Designing a minibinder against a CbiX/SirB domain

The surface the binder covers is a patch of loops flanked by helices, mixing polar and charged side chains with hydrophobic ones. It belongs to a CbiX/SirB N-terminal domain-containing protein from a Gammaproteobacteria bacterium. Nothing here is measured: structures and binding effects are all computed predictions.

Target: MQSLILIAHGSRRPESNAEIQMVTDALRGRVADRYDYVACSFLEFAQPTIGAAIDDAVRAGRRRITILPYFLASGNHIMKDVPALLDAKKREYPDISIDMKAYIGAAQGMIELLAASV

Starting binder, 94 residues: MSELAEYVIKLMKEEEASEEEIAKARRAFERAAKGTKLPEEYAKVLGQIAALLAMYEAVKKNAPEKFAEHFKRQMVLDFNYLFNDLEELEEASQ

The binder meets this surface mainly through helix 3 and helix 4. Each step makes replacements in the template, the best binder so far. Target residues are always labeled as such; all others are the binder's.

Step 1. The replacements are E15D, L52V, V59N and F71Y. E15 forms a salt bridge with target R13, L52 rests against target L72 and A73, V59 grazes target L114, and F71 touches target L72. Predicted affinity decreases sharply, and the template stays. The variant has no reliable placement, but shorter or more polar side chains may weaken the hydrophobic face.

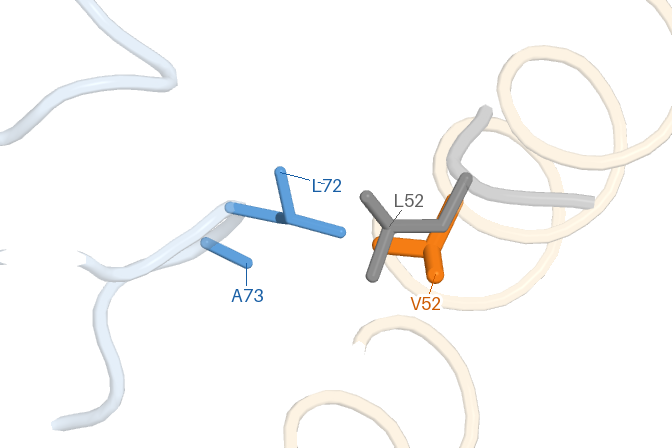
L52V, overlaid on the template's pose, near target L72 and A73, with the old side chain gray, the new one orange and target residues blue. Here and below, any dashes link polar atoms that lie close in one sampled model; the text goes by what most predictions agree on, which may be fewer bonds.

Step 2. Next come E21D, Q74D, D78Y and E88K. E21 pairs with target R12, Q74 contacts target Y70 and L72, and E88 hydrogen-bonds to target H77. D78 hydrogen-bonds to target H9 and the backbone of target L72 and A73. The calculation strongly disfavors the set, and its pose is uncertain. A bulky tyrosine probably cannot reproduce the bonds of a compact carboxylate.

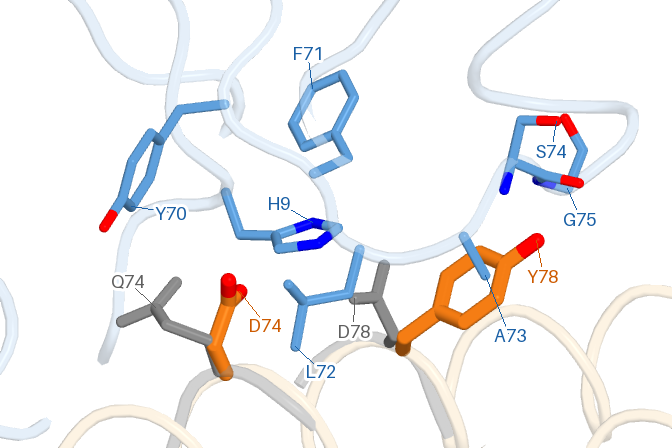
D78Y and Q74D, overlaid on the template's pose, with target H9 and Y70 through G75.

Step 3. H70L and M75I alter helix 4, where H70 hydrogen-bonds to target E19 and Y70 and M75 brushes target L72. The predicted effect is strongly negative, with no dependable pose. Leucine's side chain cannot hydrogen-bond, which may explain the loss.

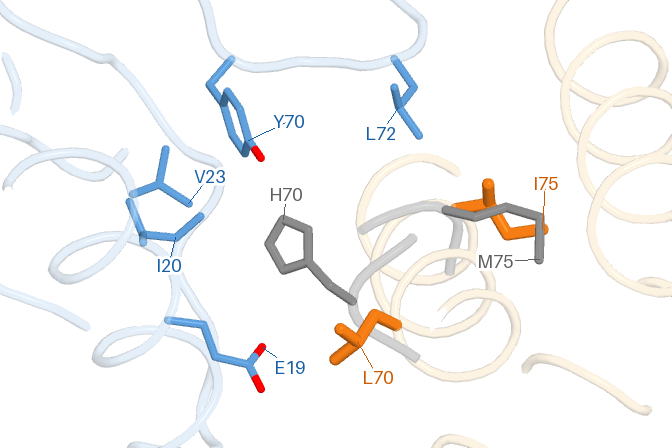
H70L and M75I beside target E19, I20, V23, Y70 and L72.

Step 4. K66E reverses a charge that just reaches target M22, while F71W enlarges the ring against target L72. Predicted affinity is essentially unchanged, so neither is kept. E66 makes no lasting contact, and W71 touches target L72 and L114. There seems to be room for a larger ring, without evident benefit.

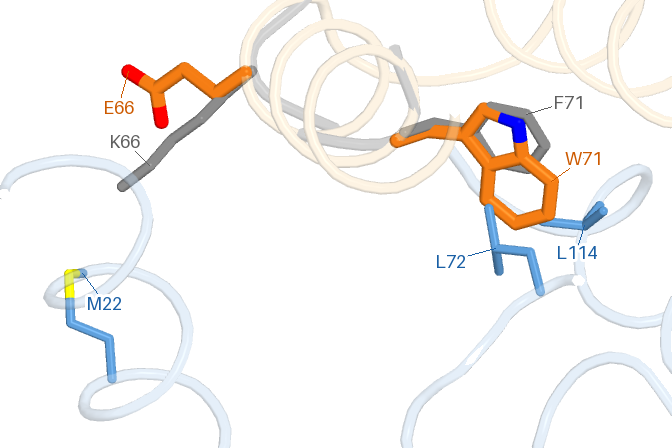
F71W and K66E near target M22, L72 and L114.

Step 5. Q74T and L82F replace a glutamine lying against target Y70 and L72 and a leucine skimming target A73, S74 and G75. By the model, the variant is far less likely to bind, and it cannot be placed reliably. Threonine may lack glutamine's reach, or phenylalanine may crowd the loop.

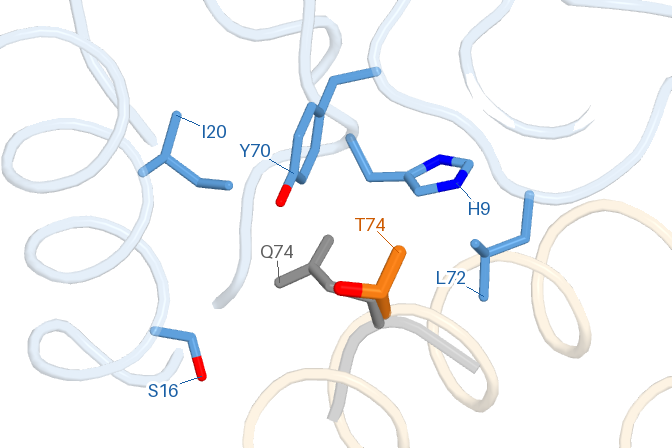
Q74T among target H9, S16, I20, Y70 and L72.

Step 6. This step combines Q74W, L77M, D78Q and D85H. Q74 and D78 hold the contacts described above, L77 lies against target H9 and S11, and D85 bonds to the backbone of target N76. The variant is predicted to bind much worse. Without a trustworthy pose, one can only suspect disrupted hydrogen bonding along helix 4.

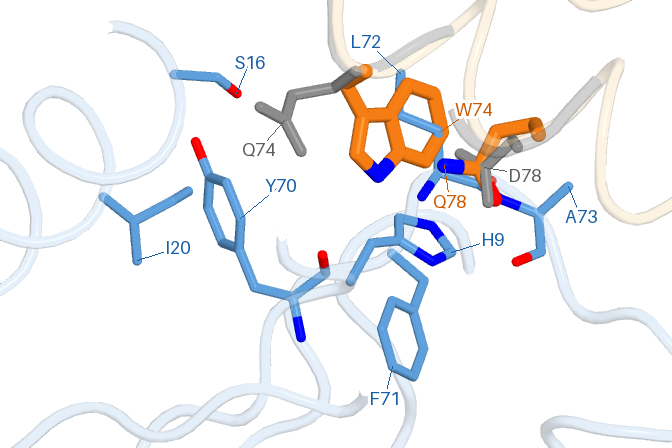
Q74W and D78Q, overlaid on the template's pose, near target H9, S16, Y70, L72 and A73.

Step 7. L38H changes a loop residue with no lasting target contact, and M55L changes one resting on target L114. Predicted affinity increases greatly, and this variant becomes the template. H38 stays clear of the target, while L55 touches target M110 and L114. Q48 now meets target A73 and S74, although L52 leaves target A73 and Q74 leaves target L72. Leucine plausibly fits this hydrophobic patch better, but the two replacements are not tested separately.

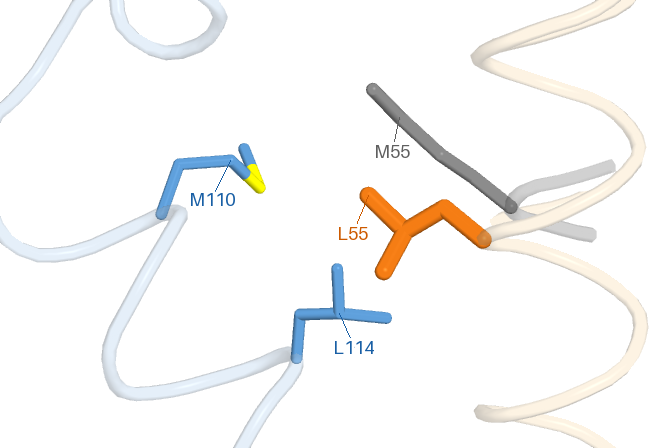
M55L beside target M110 and L114.

Step 8. E21W and F71V replace the partner of target R12 and the ring against target L72. The predicted effect is negative, so the template stands. W21 has no lasting contact, and V71 hardly reaches target L72. Losing the salt bridge, the packing or both probably outweighs a backbone hydrogen bond regained between D78 and target A73.

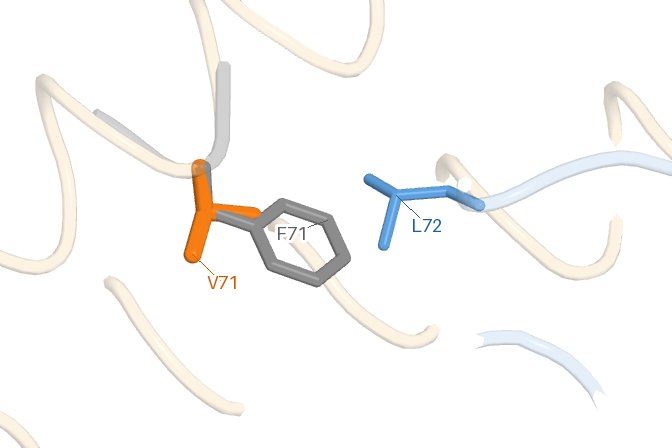
F71V next to target L72.

Step 9. E16V and E21F replace the salt-bridge partners of target R13 and R12, alongside L55Y at target M110 and L114 and Q74N at target Y70. The variant is heavily disfavored by the calculation. Both salt bridges vanish, Y55 keeps only target L114, and N74 makes just glancing contacts. The cost may be spread across the interface.

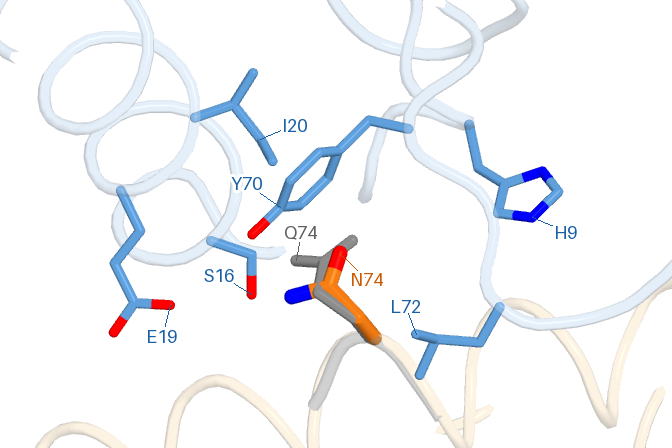
Q74N with target H9, S16, E19, I20, Y70 and L72.

Step 10. L77Y and D78Q change neighbors that both touch target H9, with L77 also meeting target S11 and D78 bonding to the backbone of target L72. Predicted affinity decreases steeply, and no credible pose emerges. Both new side chains are longer, perhaps too long for the space between these loops.

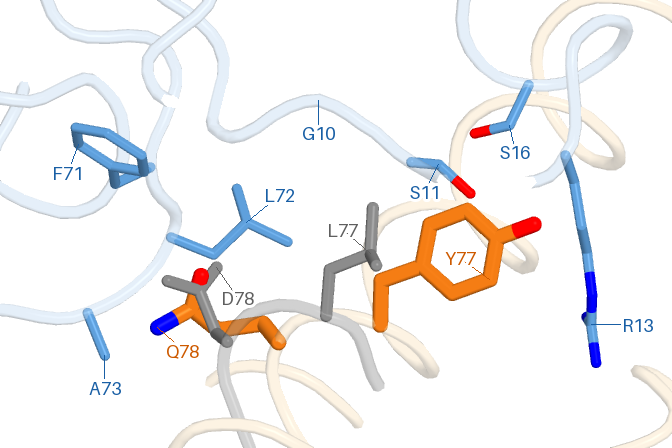
D78Q and L77Y near target G10, S11, R13, S16, F71, L72 and A73.

Step 11. L52Y replaces a contact with target L72, and H70D replaces the hydrogen-bond partner of target E19 and Y70. The model finds binding much less likely and leaves the pose unresolved. Aspartate could repel target E19, and tyrosine could be too bulky at position 52.

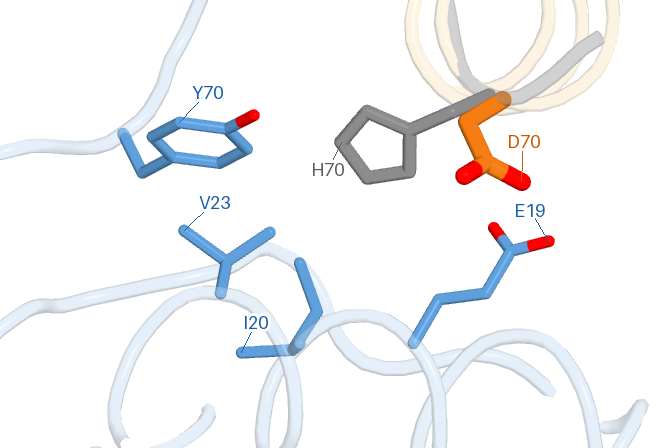
H70D, overlaid on the template's pose, near target E19, I20, V23 and Y70.

Step 12. The set is E16K, L55V, L82R and E88Q. E16 pairs with target R13, L55 touches target M110 and L114, L82 meets target A73, and E88 grazes target N76. The predicted effect is large and negative. K16 and Q88 make no lasting contact, V55 loses target M110, R82 only skims the loop, and Q48 leaves target A73 and S74. Lysine may be repelled by target R13, and valine may be too short.

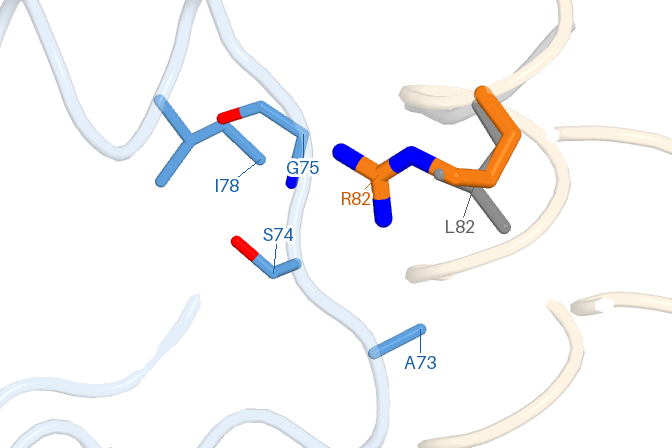
L82R beside target A73, S74, G75 and I78.

Step 13. S18T, A54L, N62L and R73K come together. S18 brushes target R12, A54 has no lasting contact, N62 touches target S117 and V118, and R73 forms a salt bridge with target E19. The variant is predicted to bind better and becomes the template. L54 reaches target L114, L62 shifts to target L113, and T18 and K73 retain their predecessors' contacts. Q74 gains a hydrogen bond to target S16, and D78 regains one to the backbone of target A73. Wider hydrophobic coverage is a likely reason, though no single replacement can be credited.

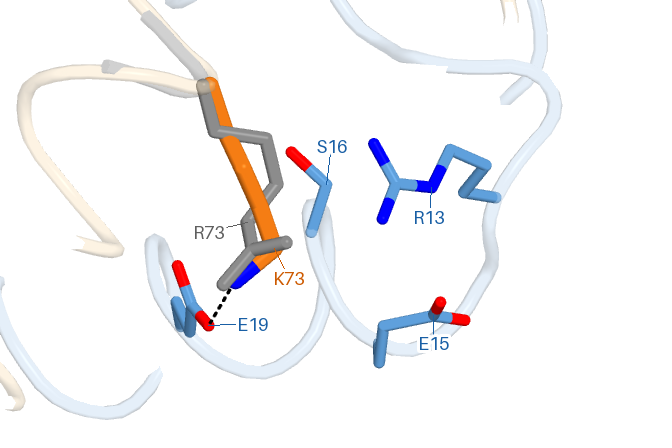
R73K near target R13, E15, S16 and E19.

Step 14. E15R, L52N and L62M replace contacts with target R13, L72 and L113, respectively. Y81M replaces a ring that touches target H9, L43 and H77 and hydrogen-bonds to target E44. Predicted affinity decreases greatly, so the template remains. R15 loses the salt bridge, N52 trades packing for a backbone hydrogen bond, and M62 keeps its contact. M81 touches only target A73 and H77. Charge repulsion and the missing tyrosine may both contribute.

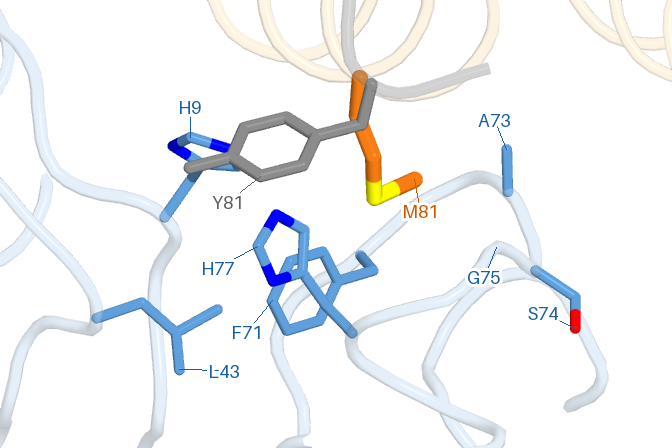
Y81M with target H9, L43, F71, A73, S74, G75 and H77.

Step 15. K61N, at a residue grazing target S117, joins Q74W, D78L and Y81W, at the hydrogen-bond partners of target S16, H9 and E44. The calculation strongly disfavors this variant and cannot place it with confidence. Bulkier, less polar side chains probably disrupt those bonds.

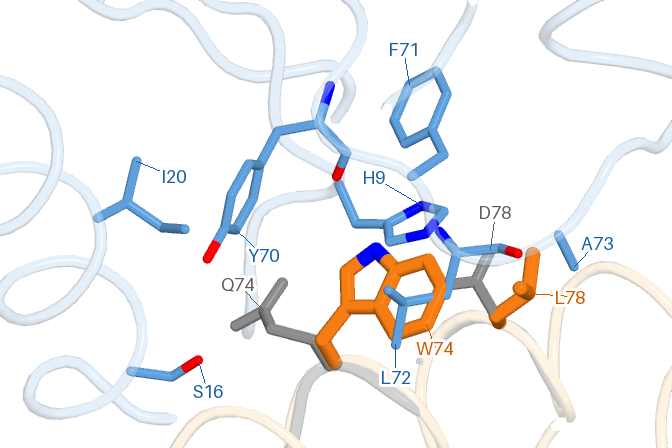
Q74W and D78L, overlaid on the template's pose, near target H9, S16, Y70, L72 and A73.

Step 16. E21D, H70Q, Q74N and D78T alter the partners of target R12, E19, S16 and H9, respectively. The variant is predicted to bind far worse, with no dependable pose. All the new residues are polar, which suggests that length and geometry matter as well as polarity.

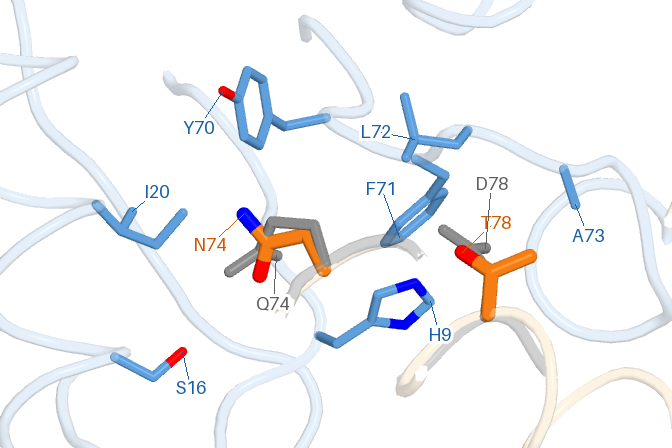
D78T and Q74N, overlaid on the template's pose, near target H9, S16, Y70, L72 and A73.

The best design comes from step 13 and carries S18T, L38H, A54L, M55L, N62L and R73K. It is predicted to bind far better than the starting binder, and its modeled interface is confident.

Final binder: MSELAEYVIKLMKEEEATEEEIAKARRAFERAAKGTKHPEEYAKVLGQIAALLLLYEAVKKLAPEKFAEHFKKQMVLDFNYLFNDLEELEEASQ

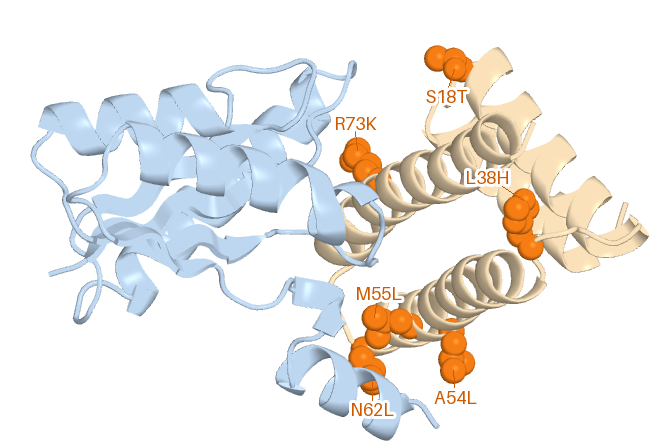
The final complex, with the target pale blue, the binder pale orange and side chains that differ from the start as orange spheres.

For this target, the predictions favor a precisely fitted polar core on helix 4. H70 bonds to target E19 and Y70, Q74 to target S16, D78 to target H9 and the backbone of target L72 and A73, and Y81 to target E44. Every variant altering one of these is strongly disfavored, although each also carries other replacements. L77 against target H9, a positive residue at position 73 facing target E19, and D85 at target N76 complete this strip.

Beside it, the predictions favor leucines at positions 52, 54, 55 and 62 and a large hydrophobic ring at 71, covering target L72, M110, L113 and L114. Glutamates at 15, 16 and 21 suit target R12 and R13. The calculations argue against reversing or removing those charges, shrinking the hydrophobic side chains, placing tyrosine on this face, or reshaping the polar core, even with similar residues.